User: The target is the WXG100 family type VII secretion target from Brachybacterium.

Target sequence: MKKGMVPEAVEQMAQQITEAAEQVQQAYTQAAQRVGEFDWTGEDRDRYVTEFESTVGQAVQQVVQQAGDFAERAGKNAAEQREASA

Starting nanobody, numbered sequentially along the chain: QVQLQESGGGLVQAGGSLRLSCAASGRFVLILIMGWYRQAPGKERELVATIRITGSAKYADSVRGRFTIARDNAKNTVYLQMNSLNPEDTAVYYCNASLDVNGTNPEYNYWGQGTQVTVSS

Predicted structure:
């Protein structure tokens, strides 16, 4: 039947999204550490670090959370579909 | 959601040292700020120290020079090294984690259960 994705395939997609979200989180953490360690001169350090955190950090948090939420919902729907078919 | 587990509290003589630890766990969360607050009996909870994921730290005036905050981003763990302790440092110390860049939105702030620090004279 061509109606919808099979539960196993949905679970694989959800795991791939989960792994991608974790990779983004790790990449940002490494970038933030490098920004904090950089030898900014004088008064500009607080401004550049704050700008990086408020623009990039906040956006990455939202992306990671939304991708994780999507993957969790997809996995739950696949589990319910599997149970109904059993 | 973020779960916080403090450790390292206890009883210490004045002039002594303690090191607090707080490990954060949770999936799909980026913890932008971690910190320590304290509350003595009959007083309001007050900031002790915070540290951002970038390593930027802030301290209350009452602990500056005596306490040092650090974080290990790979372990999502924050530490508070407390030196030259005096009886006025006696309080319950709470770990805090924020997913908000400003640290002010209660929906994005998480708290530990607290660990008692008692400094005897």
């Amino acid at each position: 039947m061509k109606k919808g994705m099979v539960p196993e395939a949905v679970e694989q997609m959800a795991q791939q999204i989960t792994e991608a979200a974790e990779q983004v989180q790790q990449a940002y953490t490494q970038a933030a550490q490098r920004v904090g360690e950089f030898d900014w001169t004088g008064e500009d350090r607080d401004r550049y670090v704050t700008e990086f955190e408020s623009t990039v950090g906040q956006a990455v948090q939202q992306v990671v959370q939304q991708a994780g939420d999507f993957a969790e919902r997809a996995g739950k729907n696949a589990a319910e579909q599997r149970e109904a078919s059993a | 959601q973020v779960q916080l587990q403090e450790s390292g509290g206890g009883l210490v003589q004045a002039g002594g040292s303690l090191r607090l630890s707080c490990a954060a766990s949770g999936r799909f969360v980026l913890i932008l700020i971690m910190g320590w607050y304290r509350q003595a009996p009959g007083k309001e909870r007050e900031l002790v120290a915070t540290i951002r994921i970038t390593g930027s730290a802030k301290y209350a005036d009452s602990v500056r020079g005596r306490f040092t905050i650090a974080r290990d981003n790979a372990k999502n763990t924050v530490y508070l090294q407390m030196n030259s302790l005096n009886p006025e440092d006696t309080a319950v110390y709470y770990c805090n984690a924020s997913l908000d860049v400003n640290g002010t939105n209660p929906e994005y702030n998480y708290w530990g259960q607290g660990t008692q620090v008692t400094v005897s004279s």

All structures and outcomes here are model predictions, and none has been checked by experiment.

What does R52K do in the first trial?

Advisor: The binder's Arg52, in CDR2, lies against the target's Glu53 and forms a salt bridge with it. The mutation is predicted to be tolerated, with no real change. Lysine keeps both the packing and the bridge, so either positive side chain seems to serve. The starting nanobody remains the working design.

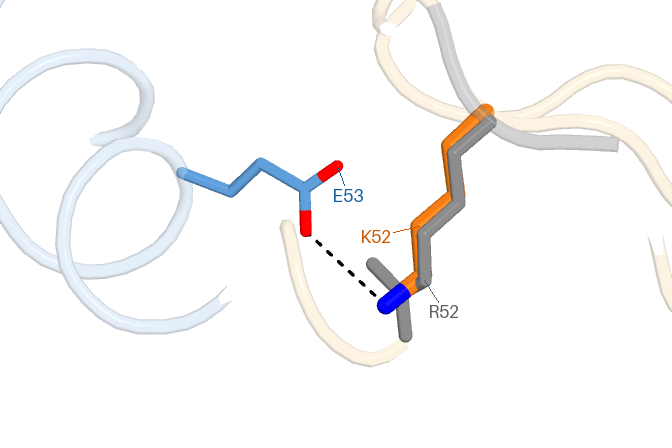
R52K beside the target's Glu53, with the old side chain gray, the new one orange and target residues blue, as in all the close-ups. Throughout, dashed lines are the polar contacts of just the one model drawn; the text follows the consensus of the predictions, so the two can differ.

User: What about R27W?

Advisor: Arg27, in the binder's CDR1, makes a salt bridge with the target's Glu22. Tryptophan is predicted to weaken binding and is not kept. The model cannot place this variant reliably, but trading a charge for a bulky ring plausibly suits this acidic patch poorly.

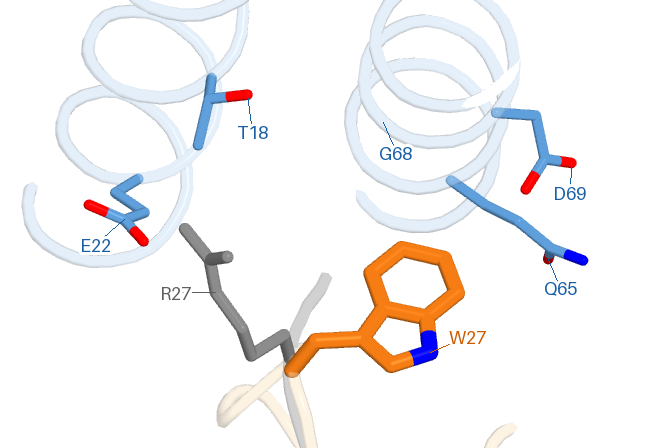
R27W, laid onto the earlier design's pose, near the target's Thr18, Glu22 and Asp69.

User: And L30R with L32N?

Advisor: Both are in CDR1. The binder's Leu30 nestles against the target's Tyr28, Val60 and Gln61, with a backbone hydrogen bond to Gln61, while Leu32 grazes the target's Tyr28, Gly57 and Gln58. This variant is less likely to bind, by the model, and is dropped. Its pose is uncertain, though losing two hydrophobic side chains is a reasonable explanation.

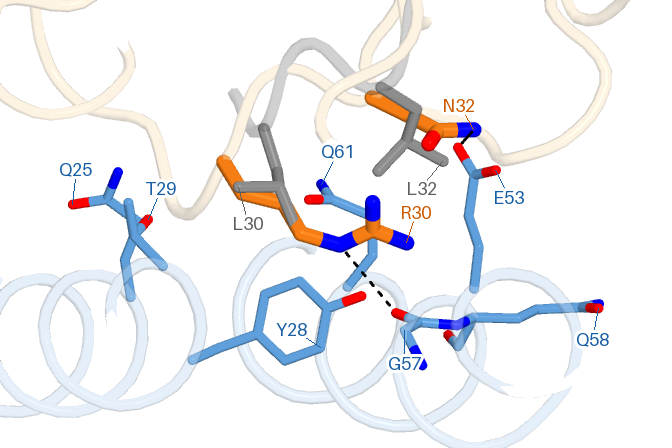
L30R and L32N with the target's Tyr28, Gly57, Gln58 and Gln61.

User: How do L30V and S56I fare?

Advisor: The binder's Leu30 sits as before, and its Ser56, in CDR2, only brushes the target's Arg45. The pair is predicted to strengthen binding and gives the new working design. Val30 contacts the target's Gln25, Tyr28, Gln61 and Val64, while Ile56 reaches its Arg45 and Val49. The binder's Leu99 also engages the target's Gln58 and Gln61, although the bridge to Glu22 is lost. Broader nonpolar packing probably helps, but neither mutation can be credited alone.

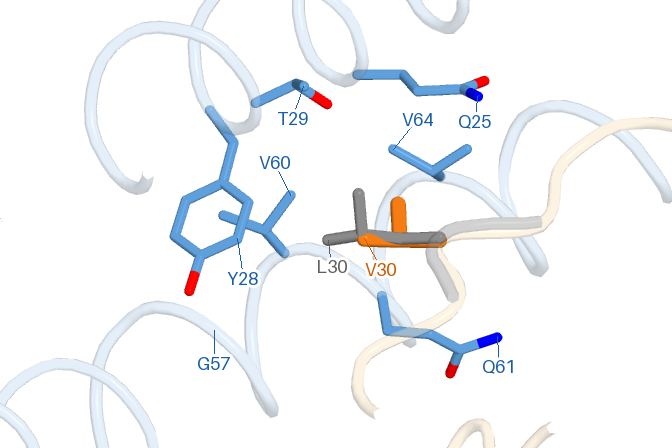
L30V among the target's Gln25, Tyr28, Gln61 and Val64.

User: What happens with V29L and L32I?

Advisor: In CDR1, Val29 hydrogen-bonds through its backbone to the target's Gln25, and Leu32 now rests on the target's Gly57 and Gln58. Together the mutations are predicted to be highly damaging, so neither stays. No dependable pose emerges, leaving it unexplained why such conservative changes cost so much.

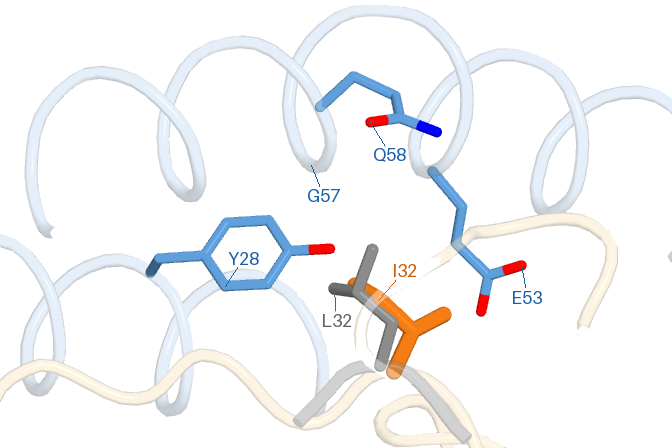
L32I near the target's Tyr28, Gly57 and Gln58.

User: And R52H with I56E?

Advisor: The binder's Arg52 pairs with the target's Glu53, and its Ile56 covers the target's Arg45 and Val49. The combination is predicted to diminish binding and is set aside. Without a trustworthy pose the reason is speculative, but removing a positive charge and adding a negative one may be unfavorable near the target's Asp46 and Glu53.

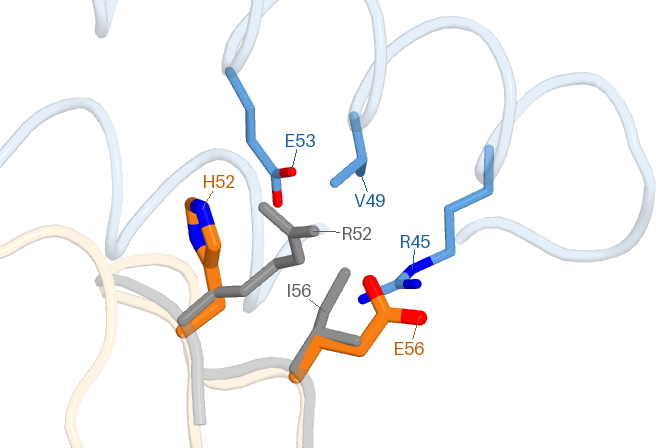
R52H and I56E with the target's Arg45, Val49 and Glu53.

User: What comes of R52S and T104R?

Advisor: The binder's Arg52 still bridges to the target's Glu53, while Thr104, in CDR3, has no stable contact. This variant is more likely to bind, by the model, and becomes the working design. Ser52 hydrogen-bonds to Glu53, so the salt bridge appears dispensable, and the binder's Thr54 gains packing against the target's Phe52. Arg104 makes no lasting contact either. The smaller serine may let CDR2 settle, but its effect is not separated from the arginine's.

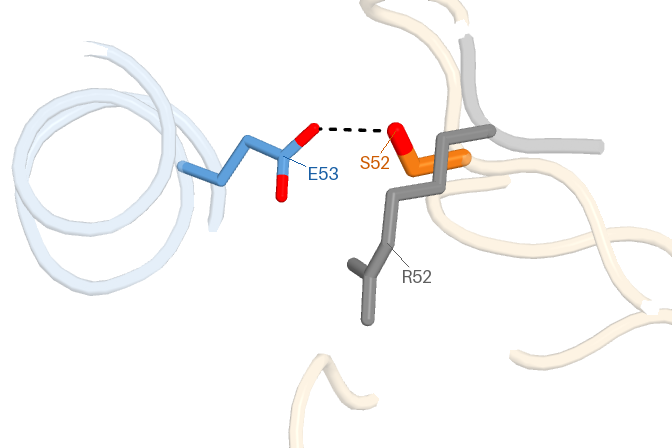
R52S beside the target's Glu53.

User: How about L32Y and L99Q?

Advisor: The binder's Leu32 lies on the target's Gly57 and Gln58. Leu99, in CDR3, leans on the target's Gln61 and makes a backbone hydrogen bond to Gln58. Binding is predicted to weaken, and both leucines stay. Tyr32 touches the target's Tyr28, Gly57 and Gln61 and bonds to the Gly57 backbone, but Gln99 hardly reaches the surface. The binder's Val101 also loses its bond to Gln58, so a loosened CDR3 may outweigh the tyrosine's contacts.

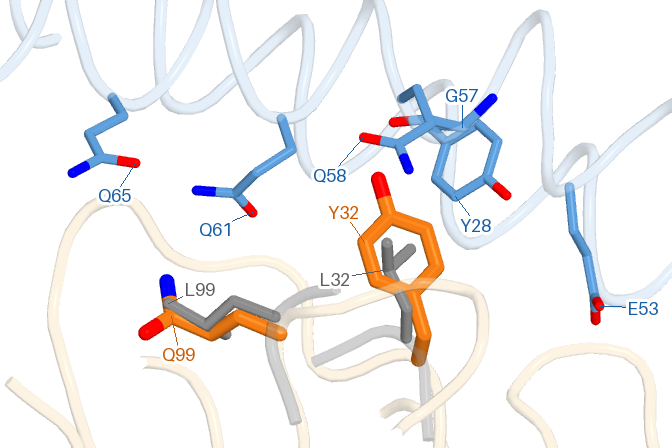
L32Y and L99Q with the target's Tyr28, Gly57, Gln58, Gln61 and Gln65.

User: What do R27N and L32K do?

Advisor: The binder's Arg27 now forms a salt bridge with the target's Glu72, and its Leu32 remains on Gly57 and Gln58. The variant is much less likely to bind, by the model, and is discarded. Its placement is unresolved, but it gives up a charge partner and a nonpolar contact, and either loss could matter.

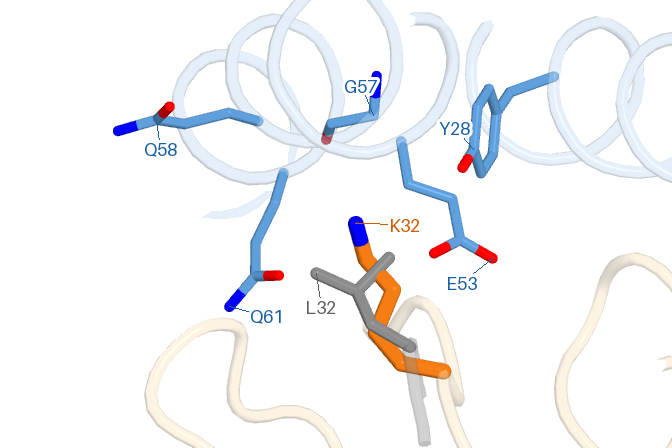
L32K near the target's Tyr28, Glu53, Gly57 and Gln58.

User: And T54A on its own?

Advisor: Thr54, in the binder's CDR2, touches the target's Ala32, Val49, Phe52 and Glu53, and hydrogen-bonds to Glu53. Alanine is predicted to boost binding and joins the working design. Ala54 keeps only the Glu53 contact, but both it and the binder's Ile53 now bond to that glutamate through their backbones. Ile53 also regains contact with the target's Thr29. A smaller side chain probably lets the loop seat better, which can be worth more than touching many residues.

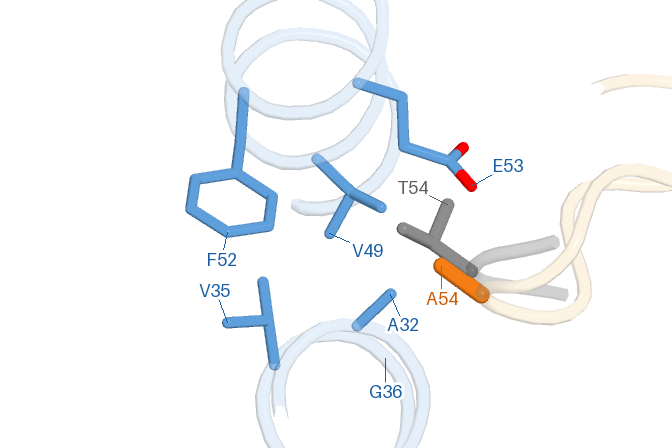
T54A among the target's Ala32, Val49, Phe52 and Glu53.

User: What about V30I with V101Y?

Advisor: The binder's Val30 contacts the target's Gln25, Tyr28, Gln61 and Val64. Val101, in CDR3, sits on the target's Ser54 with a backbone bond to Gln58. The pair is predicted to be advantageous and is carried forward. Ile30 reaches the target's Val60 in place of Val64. Tyr101 retains the backbone bond and spreads across the target's Thr50, Glu53 and Ser54. The ring's wider coverage may account for the gain, though this trial cannot divide the credit.

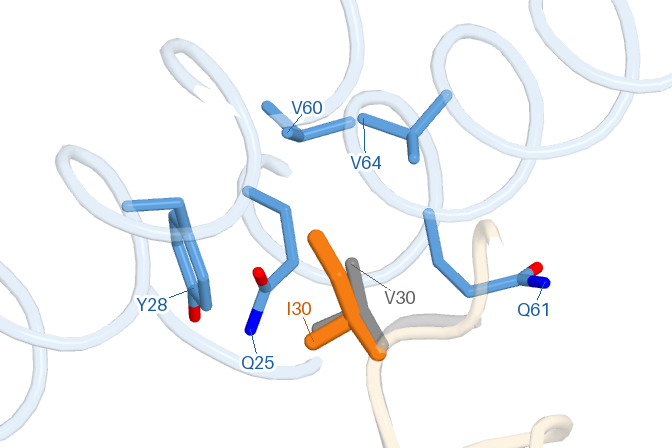
V30I among the target's Gln25, Tyr28, Val60, Gln61 and Val64.

User: How do L32E and I56Q turn out?

Advisor: The binder's Leu32 rests on the target's Gly57 and Gln58, and its Ile56 now lies against Asp46 and Val49. The mutations are predicted to weaken binding sharply and are not adopted. Glu32 hydrogen-bonds to the target's Tyr28 but sits near its negative Glu53, while Gln56 trades packing for a bond to Asp46. The binder's Ile53 and Leu99 lose their backbone bonds. Repulsion and lost packing probably outweigh the new polar contacts.

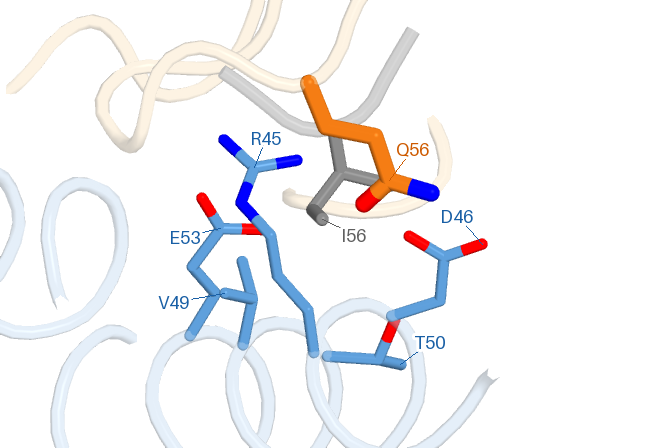
I56Q near the target's Arg45, Asp46 and Val49.

User: And I53L with Y101H?

Advisor: The binder's Ile53 fits against the target's Tyr28, Thr29 and Ala32, with its backbone bonded to Glu53. Tyr101 spans the target's Thr50, Glu53 and Ser54. By the model, this variant is less likely to bind, so the working design stands. Leu53 keeps the same partners, but His101 no longer reaches Thr50, and the binder's framework Asn73 loses a hydrogen bond to the target's Gln33. The smaller ring may be responsible, though leucine's shape could contribute.

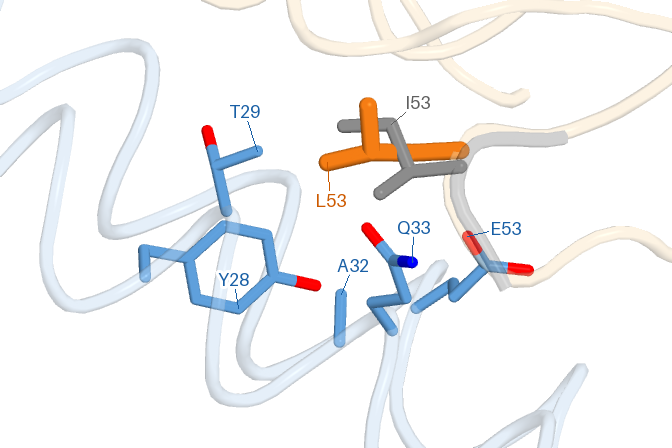
I53L with the target's Tyr28, Thr29, Ala32 and Glu53.

User: What is the effect of F28W and S52K?

Advisor: Phe28, in the binder's CDR1, lies over the target's Thr18, Val64, Gly68 and Glu72, and Ser52 hydrogen-bonds to the target's Glu53. The pair is predicted to diminish binding greatly, and neither is kept. Trp28 shifts toward the target's Ala21, Glu22 and Gln65, and Lys52 restores the salt bridge. However, the binder's Leu32 leaves Gly57 and Gln58, and its Ile53 loses the backbone bond. Lysine was tolerated earlier, so the tryptophan or the remodelled CDR2 may explain the difference.

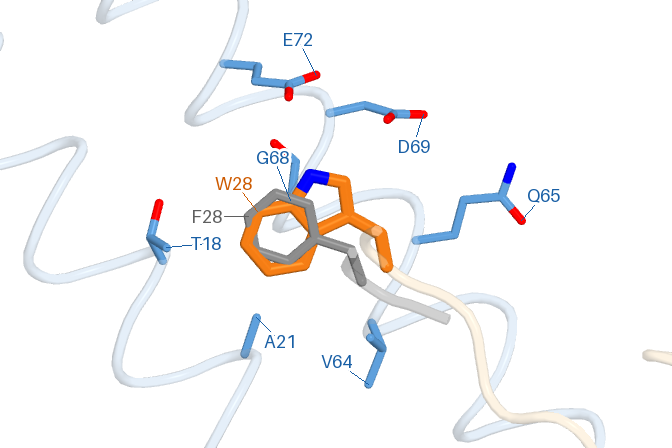
F28W among the target's Thr18, Ala21, Val64, Gly68 and Glu72.

User: What about L32Y together with D100W?

Advisor: The binder's Leu32 contacts the target's Gly57 and Gln58, while Asp100, in CDR3, just skims Gln58. These mutations are predicted to be severely damaging and are left out. Tyr32 bonds to the backbones of Gly57 and Gln58, and Trp100 presses on Gln58. Meanwhile the binder's Ser52, Ile53 and Ile30 lose contacts with the target's Glu53, Tyr28 and Gln25, respectively. The added bulk seems to displace neighboring residues.

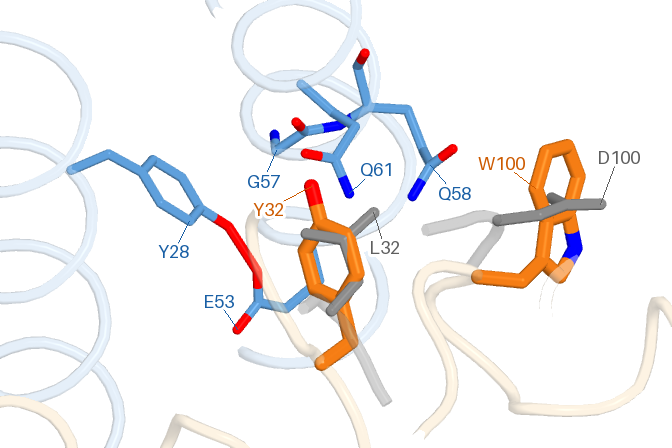
L32Y and D100W with the target's Tyr28, Glu53, Gly57 and Gln58.

User: And I30R alone?

Advisor: The binder's Ile30 sits among the target's Gln25, Tyr28, Val60 and Gln61. Arginine makes the design far less likely to bind, by the model, so isoleucine stays. No convincing pose is found, but this mutation alone causes the drop. A long, charged side chain presumably cannot fit this partly hydrophobic site.

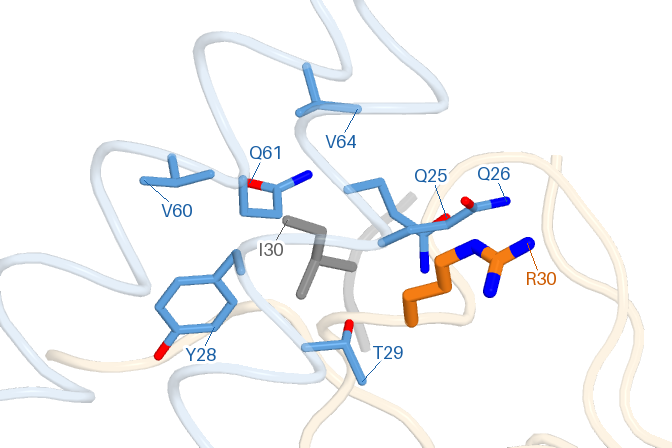
I30R, laid onto the earlier design's pose, among the target's Gln25, Tyr28, Val60 and Gln61.

User: How do I30H and Y101K fare?

Advisor: The binder's Ile30 occupies that same site, and its Tyr101 covers the target's Thr50, Glu53 and Ser54. A large loss of binding is predicted, and the working design is unchanged. The pose is too uncertain to read. Histidine may be too polar for position 30, and lysine lacks the tyrosine's flat face.

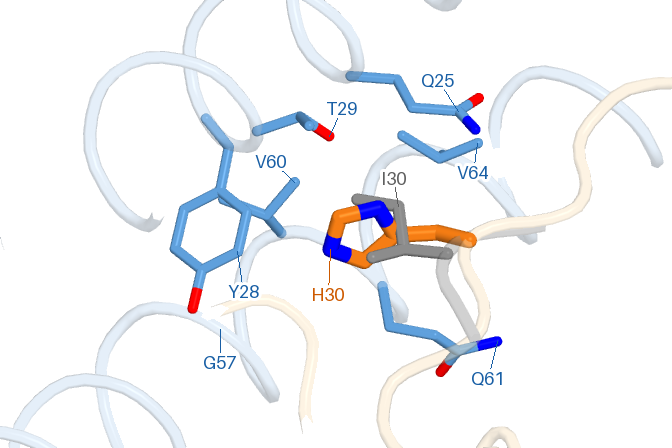
I30H among the target's Gln25, Tyr28, Val60 and Gln61.

User: What happens with I30V and D100E?

Advisor: The binder's Ile30 touches the target's Gln25, Tyr28, Val60 and Gln61, and its Asp100 is at the fringe of Gln58. The pair is predicted to be tolerated, without a clear gain, and is not taken up. Val30 exchanges Val60 for Val64, while Glu100 stays peripheral. Valine and isoleucine look nearly interchangeable, which hints that Tyr101 supplied much of the earlier improvement.

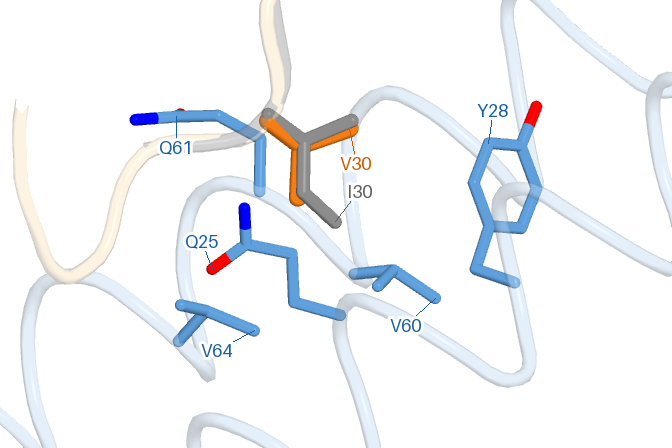
I30V with the target's Gln25, Tyr28, Val60, Gln61 and Val64.

User: And V29E with L99Y?

Advisor: The binder's Val29 now makes only glancing contact with the target's Gln25 and Val64, while Leu99 rests on the target's Gln61 and bonds to Gln58. The mutations are predicted to weaken binding and are not retained. Glu29 makes a backbone bond to Gln25, and Tyr99 preserves the leucine's interactions, so the contacts do not explain the decline.

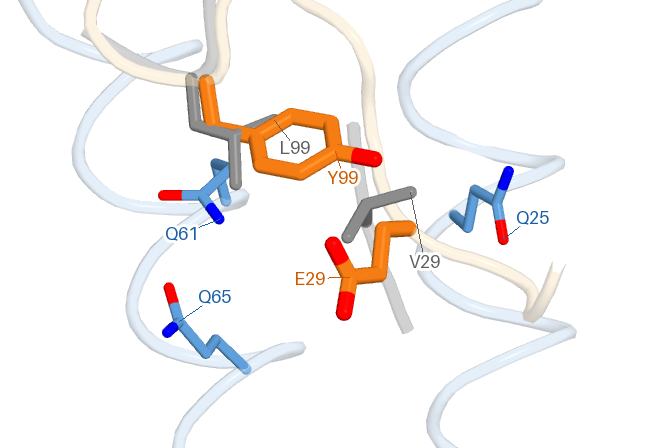
V29E and L99Y near the target's Gln25, Gln61 and Gln65.

User: Which design is best overall, and what does this target want?

Advisor: The best carries L30I, R52S, T54A, S56I, V101Y and T104R. It is predicted to bind far more strongly than the start, with a confidently modelled interface.

Final sequence: QVQLQESGGGLVQAGGSLRLSCAASGRFVIILIMGWYRQAPGKERELVATISIAGIAKYADSVRGRFTIARDNAKNTVYLQMNSLNPEDTAVYYCNASLDYNGRNPEYNYWGQGTQVTVSS

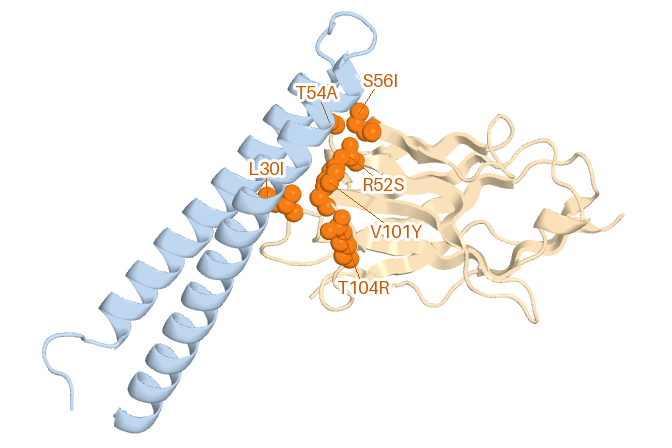
The whole final complex, with the target pale blue, the binder pale orange and side chains that differ from the start as orange spheres.

In CDR1, the predictions favor isoleucine or valine at position 30, against the target's Tyr28 and Gln61. They also favor Arg27 beside the target's Glu22 and Glu72, Phe28 over its Gly68, and Leu32 on its Gly57 and Gln58. Every replacement of Leu32 fares worse, though always alongside another mutation.

In CDR2, they favor small residues, Ser52 and Ala54, that hydrogen-bond to the target's Glu53, with hydrophobic Ile53 and Ile56 packing on the target's Tyr28 and Val49, respectively. In CDR3, they favor Leu99 and a broad Tyr101 ring, both anchored through the backbone to the target's Gln58.

The predictions argue against charged or polar side chains at binder positions 30, 32 and 56, against losing the charge at 27, and against bulk that gains local contacts while disturbing the bonds to the target's Glu53 and Gln58.